# Swapping side chains in a minibinder against a HAD family hydrolase

The target was a HAD family hydrolase from the TACK group.

Target sequence: MEECVVFDIDNTLFDSRERFDVVARRFGIISPRELPFEIQKEFWKSYMDPALLSLDRPIARAVEMAVLARRRGLKVIIITGRYERLRADTVTQLVQAGVPFDALIMRPEDNYQEDRDLKPFLVRRIRCNVVEYHDDDLDTLLEIGKMFPRALLFLHRPDGTFDIIQQENRKGH

Starting binder sequence: MEIDESESPTEQLRAVIRLAKAMSGRRRRRSGRKFTFTLDNGEEVVASSIDDFVFLLLRALAADR

In silico complex, binder last:
């Protein structure tokens, strides 16, 4: 099984905070978490508007880490919570930022799962040995770590800094 | 500092990062803290933060290809 490195897009490879803020202002909220579920779905649908993608800015260090992964001989896989309908616009963004990738895996149109539930399902489908996983969502990283105990888990921030999440050795003793 | 050279580059990187993480909260408690590692080829990686250190290690591994 080939070794691969996985990257998220929003707030990992691209600073998407301005896009989030525009949509949050349109809804009159700070956080969509407090909204009824049906309204939360509308919030996230609005967030994933192709017309707003131009607000995103590449995160230079994260982009270079993807380039370095390819130079290290590893497959580069992008797994994103963005809906499939954004695929063409997302590919344009990635290419323009110089992000190399061997596959782009996206959220199915009728899927409303949290990233921490969706992304483990998506990563299982690529059937690669994940040696690094890069994301801005700690819950997602923790779920991935259960599947790939030896993977390095990178917790990214939009300012280009990151932490590496310590994984427990198996068996507590 | 001991790296199993029979391990893949990814496994070697994991070992170095694990060591650096273990030391980061207990290192020299003054300004000027440094993360340092010397690769088998004599190349030295030095940085003042864990994320800079890991980034430079990744760059060094990529250059080895």
């Amino acid at each position: 099984m080939e070794e691969c490195v996985v990257f998220d897009i929003d707030n990992t490879l691209f600073d998407s905070r301005e896009r989030f803020d525009v949509v949050a202002r349109r809804f009159g909220i700070i956080s969509p978490r407090e909204l009824p579920f049906e309204i939360q779905k509308e919030f996230w649908k609005s967030y994933m508007d192709p017309a707003l993608l131009s607000l995103d800015r590449p995160i230079a260090r994260a982009v270079e880490m993807a380039v370095l992964a390819r130079r290290r001989g590893l497959k580069v896989i992008i797994i994103t919570g963005r809906y499939e309908r954004l695929r063409a616009d997302t590919v344009t963004q990635l290419v323009q930022a110089g992000v190399p990738f061997d596959a782009l895996i996206m959220r199915p149109e009728d899927n409303y799962q949290e990233d921490r539930d969706l992304k483990p399902f998506l990563v299982r489908r690529i059937r690669c040995n994940v040696v690094e996983y890069h994301d801005d969502d700690l819950d997602t990283l923790l779920e991935i770590g259960k599947m790939f105990p030896r993977a390095l888990l990178f917790l990214h921030r939009p300012d280009g800094t990151f932490d590496i999440i310590q994984q427990e050795n198996r068996k507590g003793h | 500092m001991e790296i199993d050279e029979s391990e893949s580059p990814t496994e070697q990187l994991r070992a170095v990062i694990r060591l650096a993480k273990a030391m980061s909260g207990r290192r020299r408690r003054r300004s000027g803290r440094k993360f340092t590692f010397t690769l088998d080829n004599g190349e030295e990686v030095v940085a003042s933060s864990i994320d800079d250190f890991v980034f430079l290690l990744l760059r060094a591994l990529a250059a080895d290809r």

All structures and binding outcomes described here were computed, not measured.

## Design 1: p.Glu7Leu

Predicted binding improved with p.Glu7Leu, which became the baseline. Binder position 7 lay in a loop, where neither side chain kept a lasting contact with the target. Elsewhere, binder Asp51 gained a salt bridge to target Arg61, and binder Arg14 no longer held its positive charge near target Arg150. Any benefit was probably indirect, since no contact at position 7 explained it.

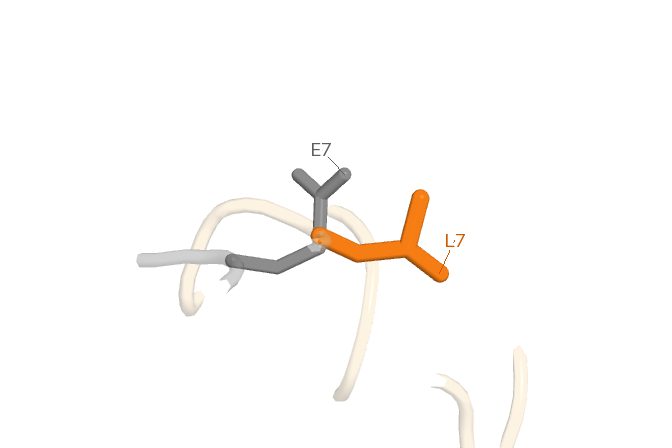
The p.Glu7Leu site, with the old side chain gray and the new one orange; target residues, blue in close-ups, were too distant to draw. Each close-up shows one of several predicted models, with close polar atoms joined by dashes; the text counts only contacts that most of the models share.

## Design 2: p.Lys21Arg + p.Asp51Tyr + p.Asp52Asn

Combining p.Lys21Arg + p.Asp51Tyr + p.Asp52Asn gave a large predicted loss, and the baseline stood. Both aspartates, on the binder's second helix, had formed salt bridges with target Arg61, while Lys21, on its first helix, had hydrogen-bonded to the backbone of target Ile164. Removing both negative charges beside an arginine was a plausible cause, but the variant could not be placed reliably on the target, so its contacts were unknown.

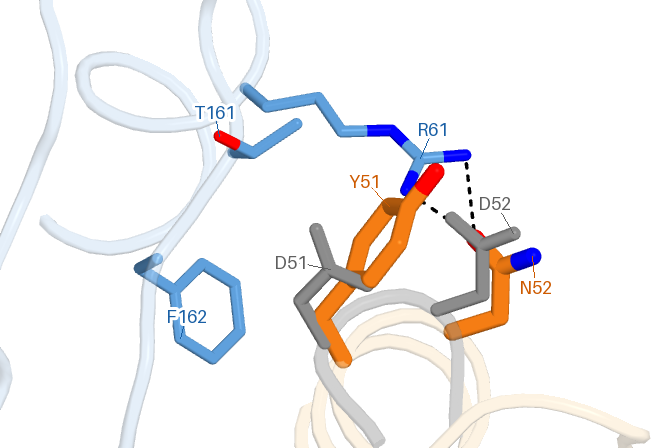
The p.Asp51Tyr + p.Asp52Asn sites with target Arg61, Thr161 and Phe162.

## Design 3: p.Lys21Arg + p.Asp40Phe + p.Arg59Glu

The calculation strongly disfavored p.Lys21Arg + p.Asp40Phe + p.Arg59Glu, and the swaps were dropped. Binder Arg59 had paired with target Glu64 and rested against target Leu68, so a glutamate there may have turned attraction into repulsion. Asp40, in a binder loop, had made no stable contact. No trustworthy complex emerged, and p.Lys21Arg, shared with the previous design, could also have contributed.

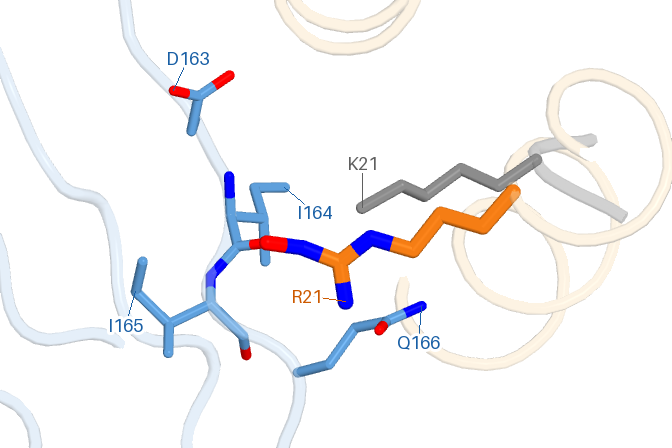
The p.Lys21Arg site beside target Asp163, Ile164, Ile165 and Gln166.

## Design 4: p.Arg14Phe + p.Asp51Glu + p.Arg65Lys

With p.Arg14Phe + p.Asp51Glu + p.Arg65Lys, the modelled interaction got weaker, so nothing was kept. Binder Arg14 had hydrogen-bonded to the backbone of target Arg150 and Ala151. Phenylalanine, whose ring has no such donor, only touched target Leu152, and binder Leu13 lost its contact there. Binder Glu51 stayed against target Phe162 but lacked the aspartate's salt bridge and backbone hydrogen bond. Binder Lys65 preserved the contacts with target Arg71 and Arg72, leaving the other swaps as likelier causes.

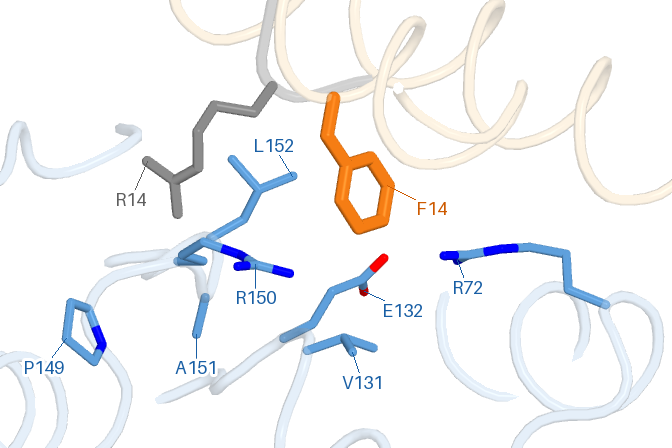
The p.Arg14Phe swap near target Arg150, Ala151 and Leu152.

## Design 5: p.Phe55Asn

On its own, p.Phe55Asn sharply reduced predicted binding and was discarded. Phe55, in the binder's second helix, had lain across Arg61, Glu64 and Met65 of a target helix. An aromatic ring can cover both a methionine and the carbon stems of charged residues. Small, polar asparagine probably could not replace that surface, although there was no dependable bound structure to inspect.

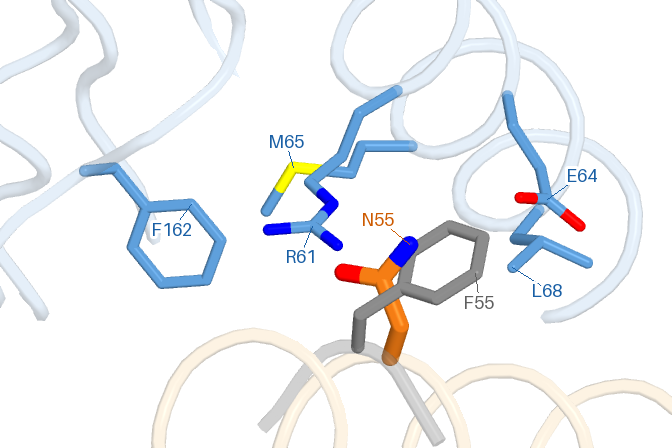
The p.Phe55Asn site with target Arg61, Glu64, Met65, Leu68 and Phe162.

## Design 6: p.Lys21Gln + p.Ile50Phe

The pair p.Lys21Gln + p.Ile50Phe brought a predicted gain and joined Leu7 in the baseline. Ile50, at the start of the binder's second helix, had only grazed target Phe162 and Asp163, whereas the larger phenylalanine settled against target Ile164. Binder Gln21 retained the hydrogen bond to that residue's backbone. The added hydrophobic contact may have outweighed the loss of binder Asp51's bond to the backbone of target Phe162, though this design did not separate the swaps.

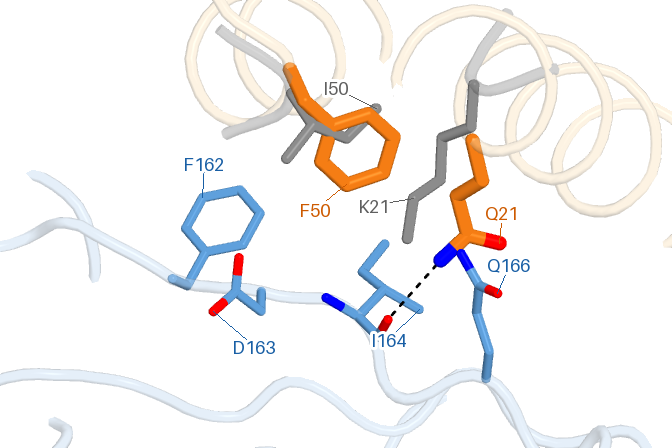
The p.Lys21Gln + p.Ile50Phe swaps beside target Phe162, Asp163, Ile164 and Gln166.

## Design 7: p.Leu13His + p.Phe55Arg

Together, p.Leu13His + p.Phe55Arg were predicted to impair binding severely, and neither was retained. Binder Leu13 had touched target Leu152, so both swaps put polar groups where hydrophobic ones had met the target. Arginine at binder position 55 might also have repelled target Arg61. These remained inferences because the binder's placement was uncertain.

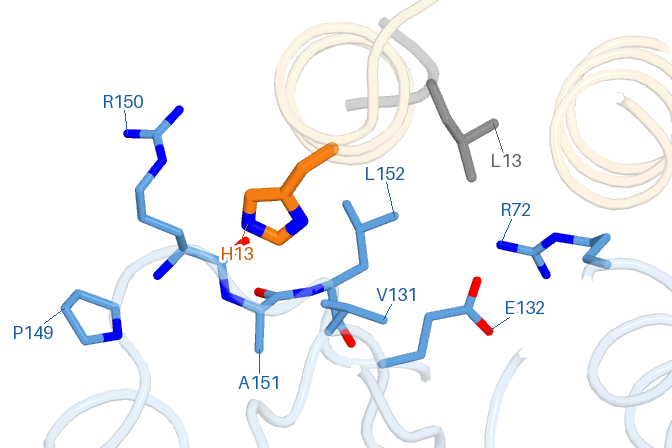
The p.Leu13His swap, with the variant laid onto the earlier design's pose, near target Val131, Glu132 and Leu152.

## Design 8: p.Ile17Val + p.Gln21Lys

Predicted binding was essentially unchanged by p.Ile17Val + p.Gln21Lys, and the baseline stayed. Although smaller, Val17 in the binder's first helix still reached target Leu152 and Ile164. Binder Lys21 exchanged the backbone hydrogen bond for a salt bridge to target Asp163 and contact with target Gln166, while binder Leu58 met target Met65. The changes apparently balanced out.

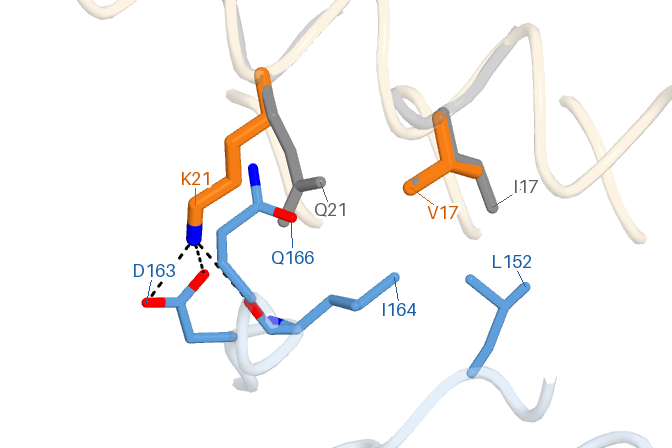
The p.Ile17Val + p.Gln21Lys swaps with target Leu152, Asp163, Ile164 and Gln166.

## Design 9: p.Phe50Tyr + p.Asp51Lys + p.Phe55Leu

The set p.Phe50Tyr + p.Asp51Lys + p.Phe55Leu reduced predicted binding and was not adopted. Binder Tyr50 still lay against target Ile164. Reversing the charge at binder position 51 moved its salt bridge from target Arg61 to target Asp163, and binder Asp52 lost its bridge to that arginine too. Binder Leu55 touched target Arg61, Met65 and Phe162, but no longer Glu64. Staying hydrophobic at position 55 may explain why the loss was milder than with asparagine or arginine.

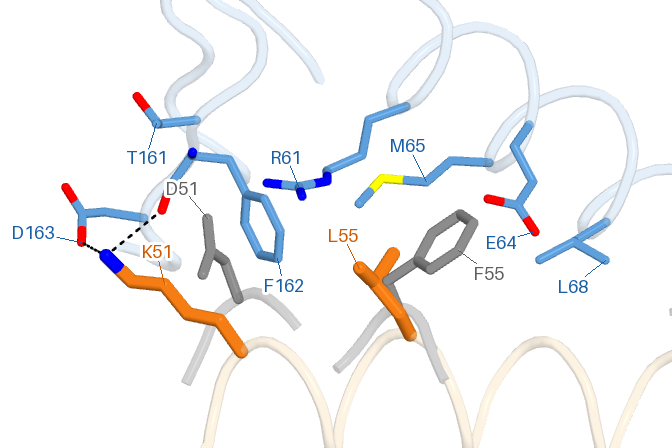
The p.Asp51Lys + p.Phe55Leu swaps near target Arg61, Glu64, Met65, Phe162 and Asp163.

## Design 10: p.Gln21Leu + p.Leu57Ala

After p.Gln21Leu + p.Leu57Ala, the modelled interaction was much weaker, leaving the baseline in place. Binder Leu21 touched target Gln166, but its side chain could not hydrogen-bond to target Ile164. Lysine had lost that bond without evident cost in design 8, though it gained a salt bridge in return. Binder position 57 had no persistent target contact before or after, so alanine may instead have loosened the binder's own packing.

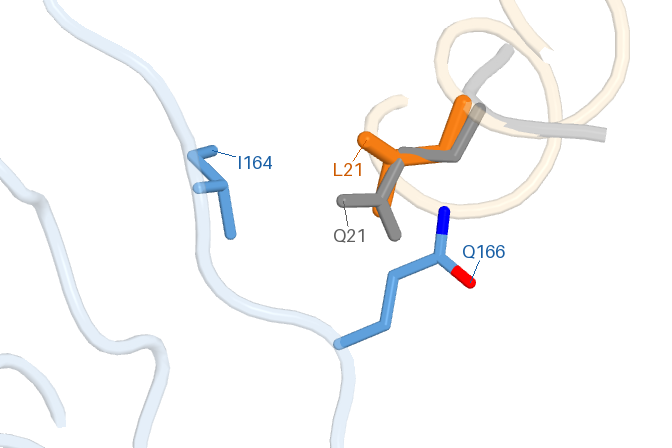
The p.Gln21Leu swap beside target Ile164 and Gln166.

## Design 11: p.Asp51Gln + p.Val54Ala

Introducing p.Asp51Gln + p.Val54Ala left predicted binding about the same, and neither swap was carried forward. Binder Gln51 gave up the salt bridge to target Arg61 but touched target Thr161 and hydrogen-bonded to the backbone of target Phe162. Binder Val54 had nestled among target Phe154, Phe162 and Ile164, of which alanine reached only Phe162. The glutamine's contacts, and a new one between binder Leu61 and target Arg72, may have compensated.

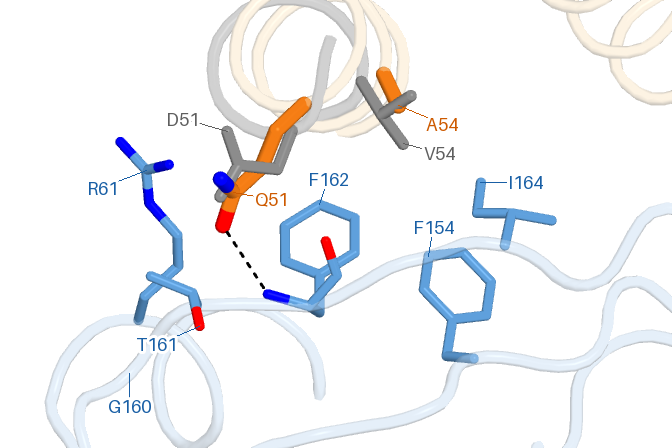
The p.Asp51Gln + p.Val54Ala swaps with target Arg61, Phe154, Thr161, Phe162 and Ile164.

## Design 12: p.Ile17Val + p.Ser24Arg + p.Arg59Lys

The combination p.Ile17Val + p.Ser24Arg + p.Arg59Lys was favored by the calculation and entered the baseline. Ser24, late in the binder's first helix, had made no sustained contact, but the longer arginine formed a salt bridge with target Asp163. Binder Val17 kept its hydrophobic partners, while binder Lys59 stayed on target Leu68 without bridging to target Glu64. Binder Leu58, Leu61 and Arg65 gained contacts with target Met65, Arg72 and Arg71, respectively. The new salt bridge plausibly helped, but was never tested alone.

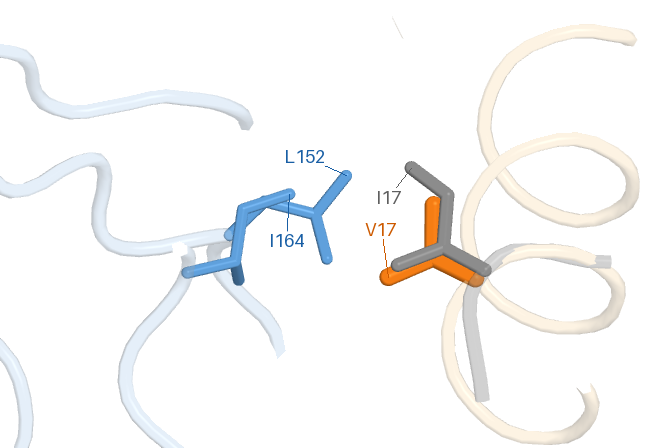
The p.Ile17Val swap with target Leu152 and Ile164.

## Design 13: p.Val54Gln

The single swap p.Val54Gln caused a large predicted loss and was dropped. Glutamine kept contact with target Phe162 but lost target Phe154 and Ile164. Alanine had lost the same partners in design 11 with little net effect, so the trouble here was probably a larger, polar group in a hydrophobic space. Consistent with wider disruption, binder Phe50, Leu58 and Lys59 came away from target Ile164, Met65 and Leu68, respectively.

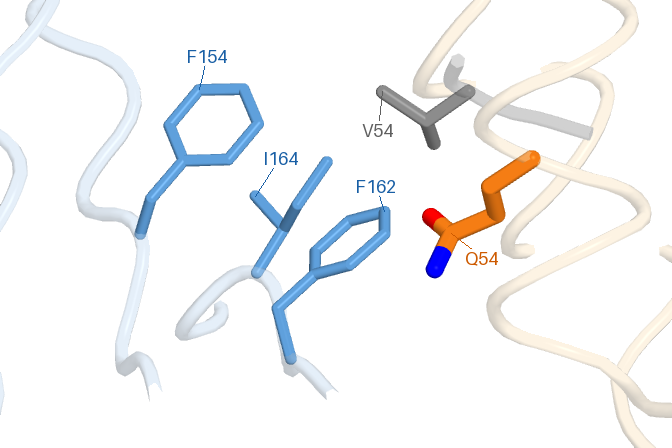
The p.Val54Gln swap among target Phe154, Phe162 and Ile164.

## Design 14: p.Glu11Tyr + p.Asp51Ser

With p.Glu11Tyr + p.Asp51Ser, predicted binding fell far below the baseline, which was retained. Binder Tyr11 leaned on target Arg150, which the glutamate had only brushed. Binder Ser51 still touched target Phe162 but could not form the salt bridge to target Arg61. That loss had been tolerated in design 11, where glutamine added a backbone bond; serine added none. Binder Thr10 also lost a hydrogen bond to target Glu3, so several changes may have shared the cost.

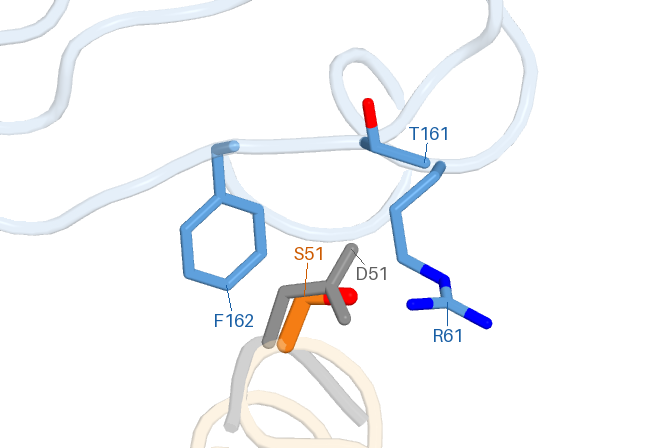
The p.Asp51Ser swap beside target Arg61, Thr161 and Phe162.

## Design 15: p.Arg14Ile + p.Leu58Phe + p.Arg65Leu

The swaps p.Arg14Ile + p.Leu58Phe + p.Arg65Leu greatly weakened the modelled interaction and were set aside. Binder Phe58 extended beyond target Met65 to target Arg72, Glu132 and Phe154. However, binder Ile14 lost the bond to the backbone of target Arg150, and binder Leu65 lost target Arg71. Binder Leu13 and Val17 also parted from target Leu152 and Ile164, respectively. The bulky ring may have displaced the first helix, or removing Arg14 may have released it.

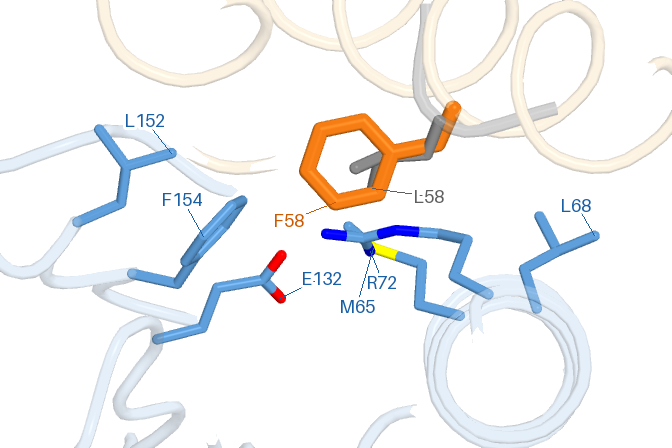
The p.Leu58Phe swap near target Met65, Arg72, Glu132 and Phe154.

## Design 16: p.Phe50Val

By itself, p.Phe50Val was strongly disfavored by the calculation, so phenylalanine stayed. The short valine no longer held target Ile164 or any other target residue. Binder Gln21 also lost contact with target Gln166, and binder Arg24 lost its salt bridge to target Asp163. The ring therefore seemed to support neighbouring contacts as well as its own.

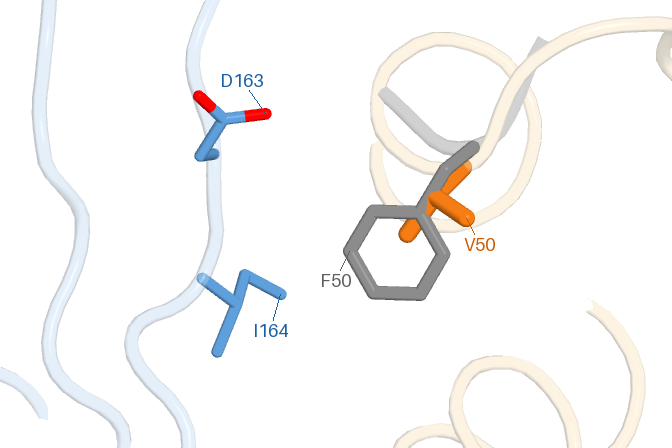
The p.Phe50Val swap with target Asp163 and Ile164.

## Design 17: p.Gly25Arg + p.Ser49Arg + p.Arg65Gln

Adding p.Gly25Arg + p.Ser49Arg + p.Arg65Gln improved predicted binding, and all were kept. In the binder, helical Arg25 and loop residue Arg49 only skimmed target Gln166 and Thr161, respectively, where their predecessors had made no lasting contact. The binder's terminal Gln65 kept target Arg71 but lost target Arg72. These contacts did not explain the gain. Removing a positive charge near target arginines, or replacing a flexible glycine in a helix, might have helped.

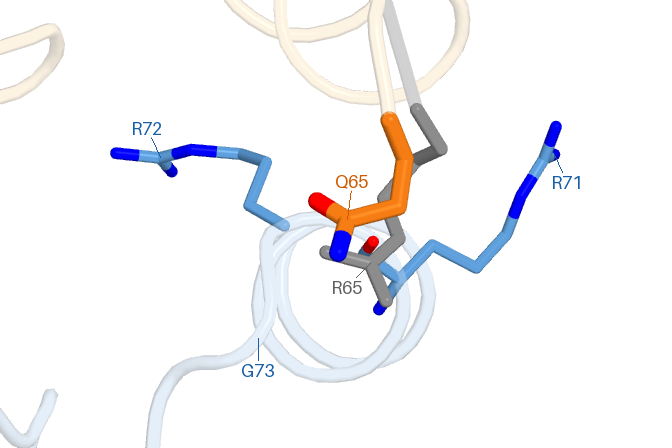
The p.Arg65Gln swap beside target Arg71, Arg72 and Gly73.

## The final design

Design 17 was the best overall, with a large predicted gain over the start. It carried p.Glu7Leu + p.Ile17Val + p.Lys21Gln + p.Ser24Arg + p.Gly25Arg + p.Ser49Arg + p.Ile50Phe + p.Arg59Lys + p.Arg65Gln, and its interface was modelled with confidence.

Final binder sequence: MEIDESLSPTEQLRAVVRLAQAMRRRRRRRSGRKFTFTLDNGEEVVASRFDDFVFLLLKALAADQ

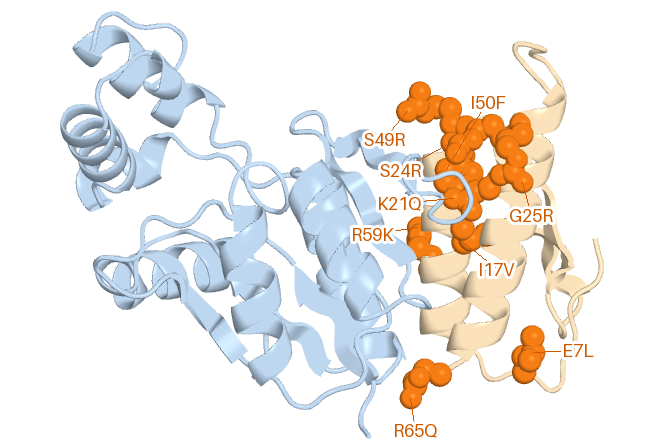
The final complex, with the target pale blue, the binder pale orange and side chains that differ from the start as orange spheres.

## What this target wants from a binder

The predictions favored a hydrophobic centre on the binder's second helix. Single swaps gave the clearest support: an aromatic ring at position 50 against target Ile164, a compact nonpolar residue at 54 among target Phe154, Phe162 and Ile164, and phenylalanine at 55 across the target helix bearing Met65. Binder Leu13, Val17 and Leu58 extended this surface.

Around that centre, the predictions favored polar partners, although this evidence came from combined swaps. On the binder, these were arginine at 14 and glutamine at 21 bonding to the target backbone, arginine at 24 facing target Asp163, and aspartates at 51 and 52, with at least one bridging to target Arg61.

The calculations argued against polar side chains at binder positions 54 and 55, a small one at 50, and combinations that removed Arg14 or left target Arg61 without an acidic partner. Extra contacts from larger rings at binder positions 11 and 58 did not rescue predicted binding when established contacts were lost alongside them.